# Side-chain requirements of a helical minibinder against the RGS domain of RGS20

A surface that mixes charge with exposed nonpolar groups poses a chemical problem: a binder must cover the nonpolar patches without stranding a charge or placing like charges together. This site on the RGS domain of human Regulator of G-protein signaling 20 (RGS20) is such a surface, with acidic and basic helical residues beside loops that offer hydrophobic side chains and backbone hydrogen bonds.

Target sequence: SFDKLMVTPAGRNAFREFLRTEFSEENMLFWMACEELKKEANKNIIEEKARIIYEDYISILSPKEVSLDSRVREVINRNMVEPSQHIFDDAQLQIYTLMHRDSYPRFMNSAVYKDLL

Starting minibinder, 76 residues: PEELAREIIRLIPKQRAFRAQRDILIDIAEETGSGEIRDAANAKIKAIRKIAYLIKLEIFKNYLAFKREVRRELGL

Predicted structure:
């Protein structure tokens, strides 16, 4: 299942490799960065990491920008004044859902997936 | 710098349109499940992902050029 793929290092590495061939590796990188942010408790570190994630994955000017609905983006923009460790949770879910619906079915039929088995 | 910003503004709606196309094709592929229509949808999704990615790179290149021009004007 997609959930099982995402919890293992080997699964994540194989899926990242596949995503590179589909020009969408940033989706996995964003998801992983959001998982790391959730683990932070220090307010200063949370703010620093949230700004890095924003510049790398949310900013429309970034080469690693992920595709988000405008409402989700607007909420993030408002909350960047004082970001929490959960600021990207809705975006993370949206990107996870996109990978599951779009990339994962094609990955299961790929040589990368068959080699993983 | 104004011309570079204008190009970025021009490119953003193009990227958005290709992403909307992608989402329609994902729906088609999911509904079909298998067969020739699904394969065609997946092939078109891949082409659209490449085009959208190239637009993202072009936006970024214009942004880098914009930053260089501003630094030059400020003597930095």
């Amino acid at each position: 299942s997609f959930d099982k793929l995402m919890v293992t290092p080997a699964g994540r590495n194989a899926f990242r490799e596949f995503l590179r061939t589909e020009f969408s590796e940033e989706n996995m990188l964003f998801w992983m960065a959001c998982e790391e942010l959730k683990k932070e408790a220090n307010k200063n570190i949370i703010e620093e990491k949230a700004r890095i994630i924003y510049e790398d994955y949310i900013s429309i000017l970034s080469p690693k920008e992920v595709s988000l609905d405008s409402r989700v983006r607007e909420v993030i923009n408002r909350n960047m004044v004082e970001p929490s460790q959960h600021i990207f949770d809705d975006a993370q879910l949206q990107i996870y859902t996109l990978m599951h619906r779009d990339s994962y079915p094609r990955f299961m039929n790929s040589a990368v997936y068959k080699d993983l088995l | 710098p104004e011309e570079l910003a204008r190009e970025i503004i021009r490119l953003i709606p193009k990227q958005r349109a290709f992403r909307a196309q992608r989402d329609i094709l994902i729906d088609i592929a999911e509904e079909t499940g298998s067969g020739e229509i699904r394969d065609a949808a997946n092939a078109k999704i891949k082409a659209i992902r490449k085009i959208a990615y190239l637009i993202k790179l072009e936006i970024f290149k214009n942004y880098l050029a914009f930053k260089r021009e501003v630094r030059r004007e400020l003597g930095l």

All structures and outcomes here come from a structure prediction model, and no binding was measured. Each variant is compared with the baseline, the best design up to that point. Mutations always refer to the binder.

## Contacts with the target's loops

Variant 1 carries K50V, in helix 2, and ranks about level with the starting design. Valine rests against target F23 as lysine does, suggesting that this contact needs no positive charge. The mutation is not kept.

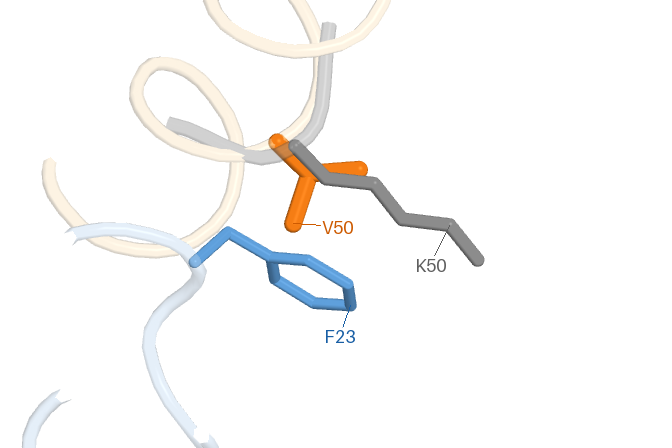
K50V beside target F23, with the old side chain in gray, the new one in orange and target residues in blue. In every panel, a dashed line is a polar contact in that particular model; some don't hold up in repeat predictions, and the text doesn't count them.

Variant 2 combines R19W, R38K and F60H, and the ranking hardly moves. In helix 1, W19 gives up the arginine's salt bridge to target E65 and lies along E65, V66 and S67, while binder R16 takes over the pairing. H60 still touches target P63 and adds a hydrogen bond to the L61 backbone. Position 38 has no lasting contact. Gains and losses may cancel, and the baseline stands.

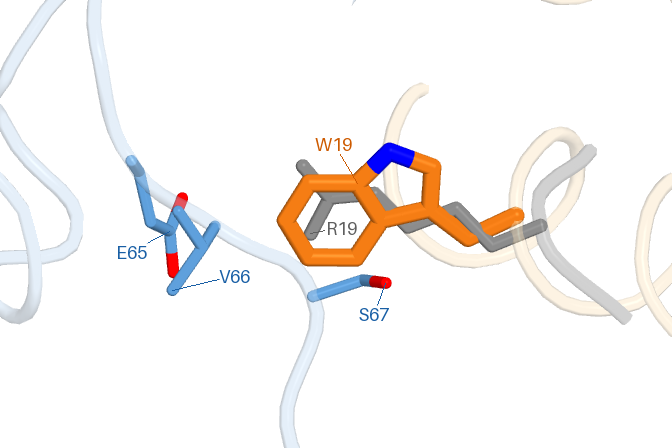
R19W with target E65, V66 and S67.

Variant 3, K56N, ranks worse. From helix 2, the lysine forms a salt bridge with target E26, lies against P63 and E65, and hydrogen-bonds to the E65 backbone. Asparagine retains only the P63 contact, probably because a short, neutral side chain cannot link the acid to the loop. K56 stays.

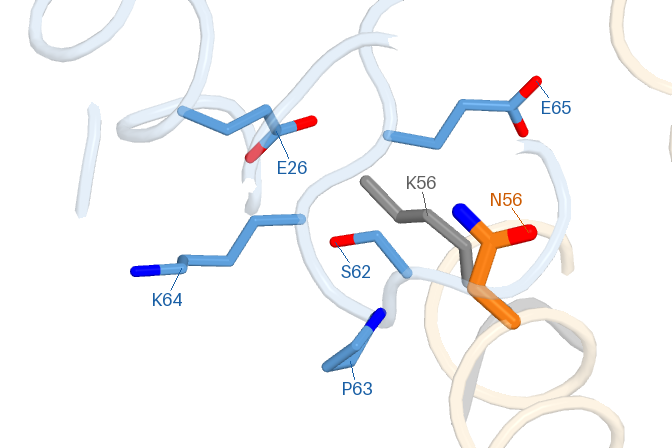
K56N with target E26 and the loop from S62 to E65.

With R19N, N42S, K56F and Y63M, variant 4 comes out far behind in the prediction and is dropped. In the baseline, R19 pairs with target E65, N42 hydrogen-bonds to R106, K56 pairs with E26 and Y63 covers L61. The variant cannot be placed reliably, so its new contacts are unknown. Lost charge pairing is a plausible cause, but no single mutation can be blamed.

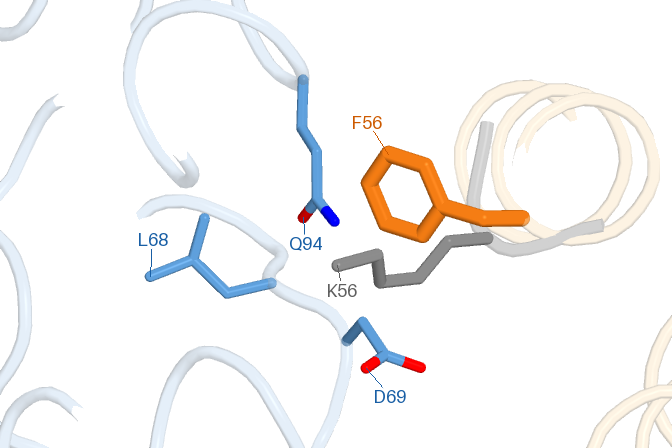
K56F with target L68, D69 and Q94, the baseline binder superposed on the variant.

## The helical flank of the site and binder helix 2

Variant 5 introduces Q15V, R22N and R49N and ranks far worse. Q15 only grazes the target, whereas R22 hydrogen-bonds to target S67 and meets L98, and R49 hydrogen-bonds to target S24 and pairs with D102. The shorter asparagines may fail to reach these partners, though the modelled placement is too uncertain to tell. None of the mutations is retained.

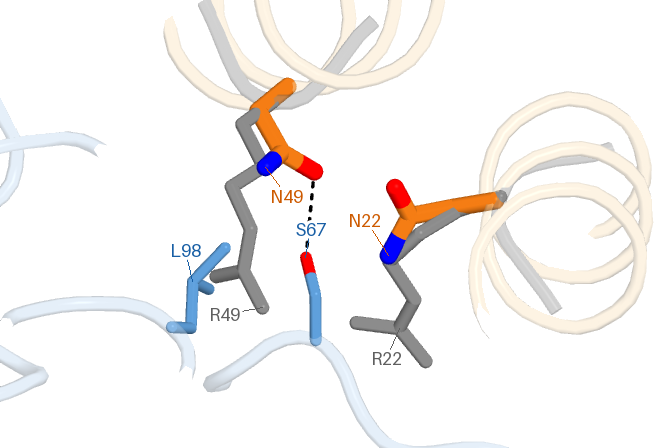
R49N and R22N with target S67 and L98, the baseline binder superposed on the variant.

Variant 6, A52I, comes out slightly ahead. Neither residue at this helix 2 position contacts the target consistently. Elsewhere, binder R49 gains a salt bridge to target E22, while R22 and K56 lose their packing against target L98 and E65, respectively. The larger side chain may adjust the binder's own packing, but the contacts give no clear explanation. A52I enters the baseline.

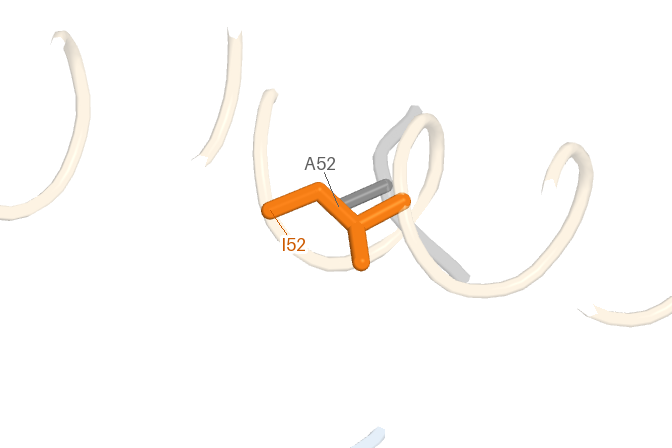
A52I, with no target residue near enough to draw.

Variant 7 adds R19E, R49Y, L54N and F60H and falls far behind this baseline. It removes the arginines that pair with target E65 (R19) and with E22 and D102 (R49), and alters the ring beside target P63. L54 has no regular partner to lose. Glutamate at position 19 might repel E65, but no dependable arrangement emerges and the effects cannot be separated. The set is discarded.

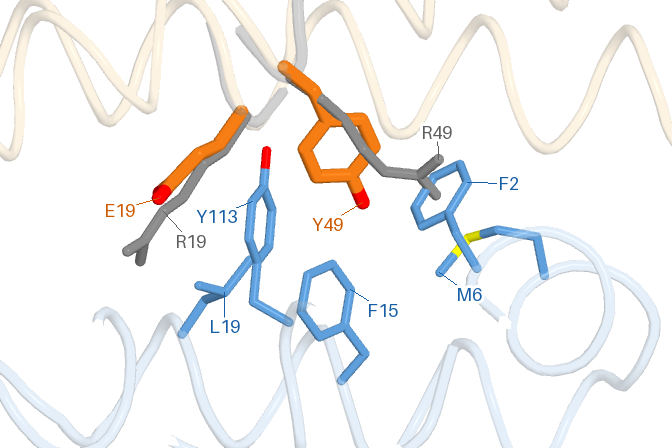
R49Y and R19E with target F2, M6, F15, L19 and Y113, the baseline binder superposed on the variant.

Variant 8 carries L57I alone and ranks worse. Both isomers merely brush target P63, and the packing gained elsewhere does not explain the decline. Leucine remains at this helix 2 position.

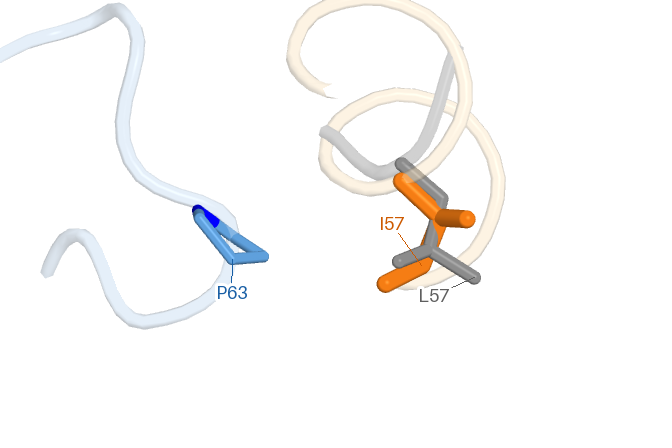
L57I near target P63.

## Around target F23 and the I60–E65 loop

R16E, K50M and Y53K make up variant 9, which ranks about the same as the baseline. M50 preserves the contact with target F23. K53 abandons the tyrosine's contact with that ring for a salt bridge to target E26 and a hydrogen bond to the P63 backbone. Position 16 stays unengaged. The polar gains may offset the lost aromatic contact, and the baseline is unchanged.

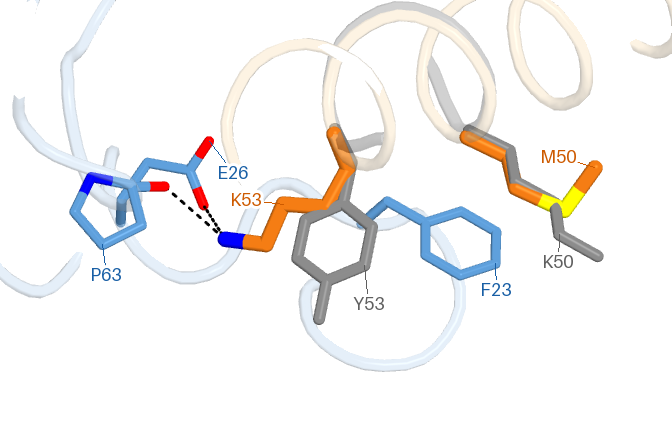
Y53K and K50M with target F23, E26 and P63.

Variant 10 brings Q15K, G33S, R38K and A47E and ranks slightly better. In helix 1, Q15 hydrogen-bonds to target E65 in the current baseline; lysine makes this a salt bridge and also reaches the I60 backbone. Loop position 33 and helix 2 positions 38 and 47 have no persistent target contacts. An amine beside an acid is the likeliest source of the gain, although Q15K is not tested alone. All four mutations are carried forward.

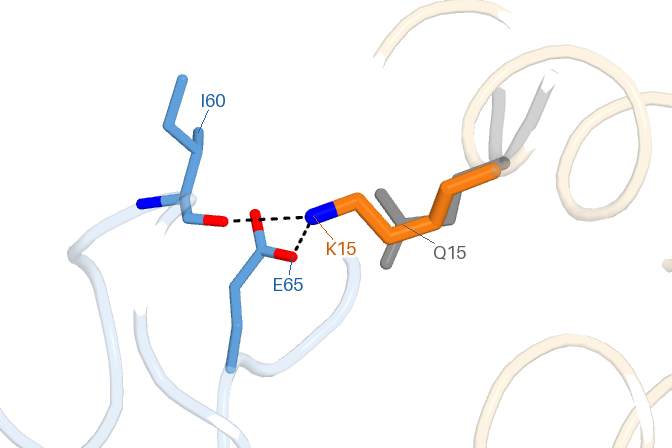
Q15K with target I60 and E65.

Variant 11, I59T, leaves the ranking essentially unchanged. Threonine sits against target L61 as isoleucine does, so a smaller branched side chain seems sufficient at this point on helix 2. The baseline keeps I59.

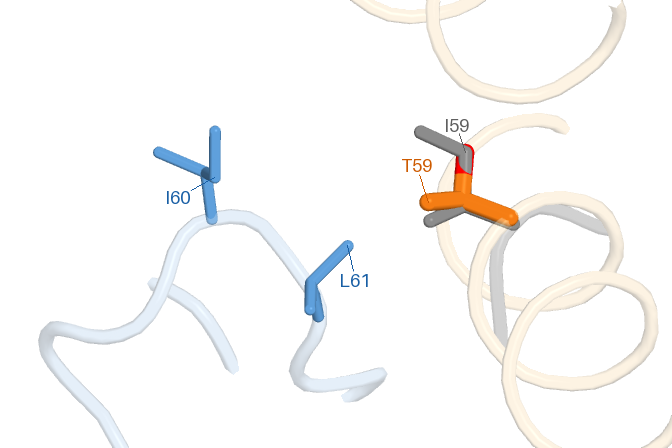
I59T with target I60 and L61.

Variant 12 applies L57I to the current baseline and comes out about even. Contact with target P63 is marginal before and after, and the mutation is not adopted. The contacts do not reveal why it ranks worse only in the earlier background.

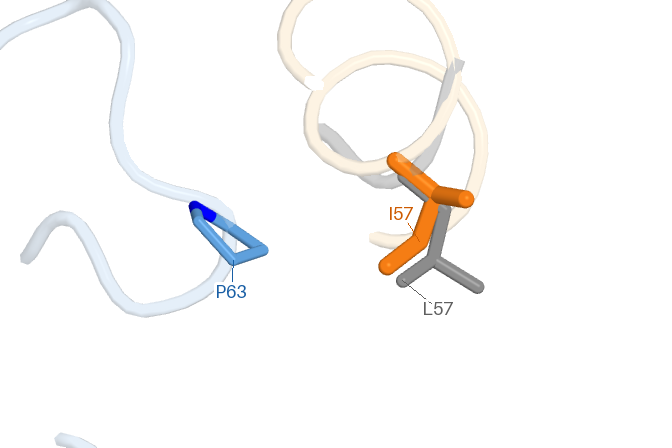
L57I beside target P63.

## The surface around target D102 and the binder's periphery

Variant 13 combines A5L, E31N and R49Y and comes out ahead in the prediction. R49 pairs with target E22 and D102 but sits close to the like charge of R106. Y49 instead lies against target S24 and D102 and hydrogen-bonds to D102, while binder K46 settles against E22 and R106. Binder R22 regains target L98, and K15 loses its backbone hydrogen bond. Positions 5 and 31 form no stable target contacts.

A neutral ring with a hydroxyl plausibly suits this patch of mixed charge, satisfying the acid without repelling the arginine. R49Y is not isolated, however, and its presence in variant 7 shows that it does not guarantee a gain. All three mutations join the baseline.

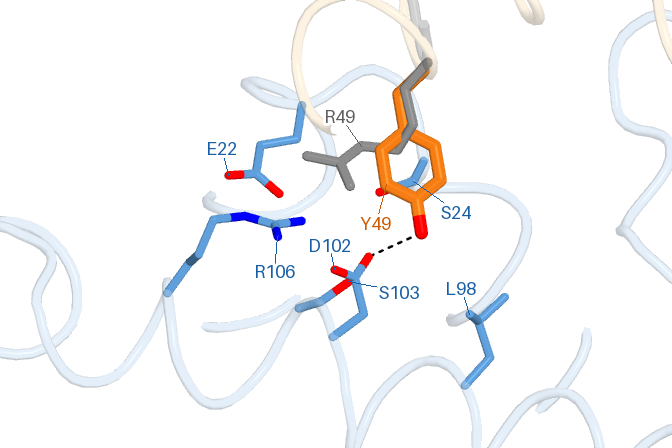
R49Y with target E22, S24, D102 and R106.

Variant 14, with R16K, L54P, L64K and E73L, ranks on a par with the baseline. None of these positions engages the target steadily, before or after. Proline usually disturbs a helix, so the absence of a predicted penalty is weak evidence that L54P is harmless. The mutations are left out.

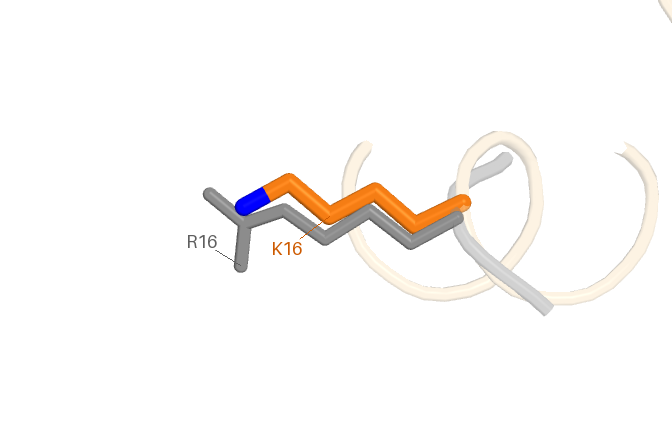
R16K, with no target residue within drawing range.

Variant 15 carries R16E, Y49N and Y53K and ranks worse. N49 exchanges the tyrosine's contacts with target S24 and D102 for a hydrogen bond to the E22 backbone. Position 16, previously unengaged, now puts an acid near target E65, while K53 maintains contact with F23. Because R16E and Y53K are tolerated in variant 9, the loss of Y49 is a reasonable suspect, but the background differs and repulsion may contribute. The baseline is retained.

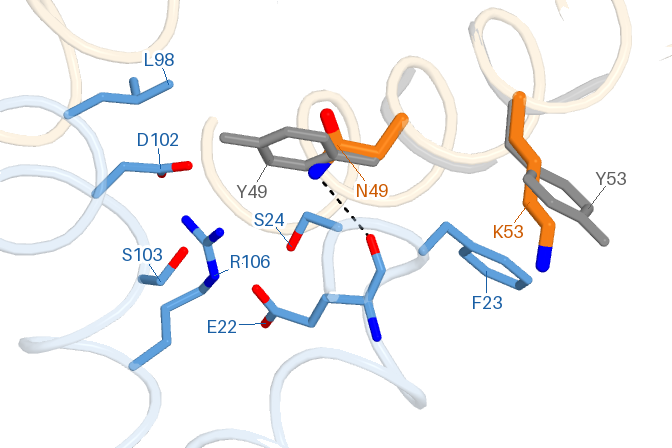
Y49N and Y53K with target E22, F23, S24, D102 and R106.

## The interface as a whole

The best design overall is variant 13, which ranks far better than the start and has a confidently predicted interface. It carries A5L, Q15K, E31N, G33S, R38K, A47E, R49Y and A52I.

Final sequence: PEELLREIIRLIPKKRAFRAQRDILIDIAENTSSGEIKDAANAKIKEIYKIIYLIKLEIFKNYLAFKREVRRELGL

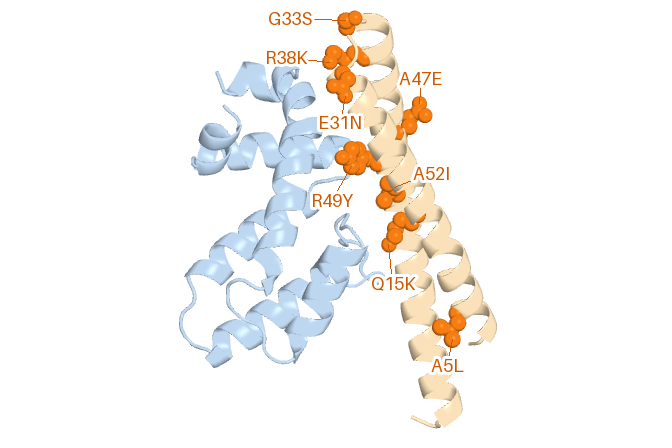
The final complex, with the target in pale blue, the binder in pale orange and side chains that differ from the start as orange spheres.

The predictions favor charges matched locally. Binder K56, linking target E26 to the E65 backbone, has the most direct support as a position that needs a long, basic side chain. K15 and R19 face target E65, while acidic D27 and E30 face R101. Where target D102 adjoins R106, the preferred design offers neutral hydrogen-bonding groups, Y49 and N42, and nearby R22 spans target S67 and L98.

Nonpolar surface completes the modelled interface: binder I12 meets target I60, I59 and Y63 meet L61, F60 meets P63, and K50 and Y53 meet F23. Positions 50 and 59 accept smaller side chains, and isoleucine is slightly favored over alanine at 52, apparently indirectly. The predictions disfavor a short, neutral residue at 56 and, on the weaker evidence of combined mutations, short side chains at 22 and 49 or acids close to target E65.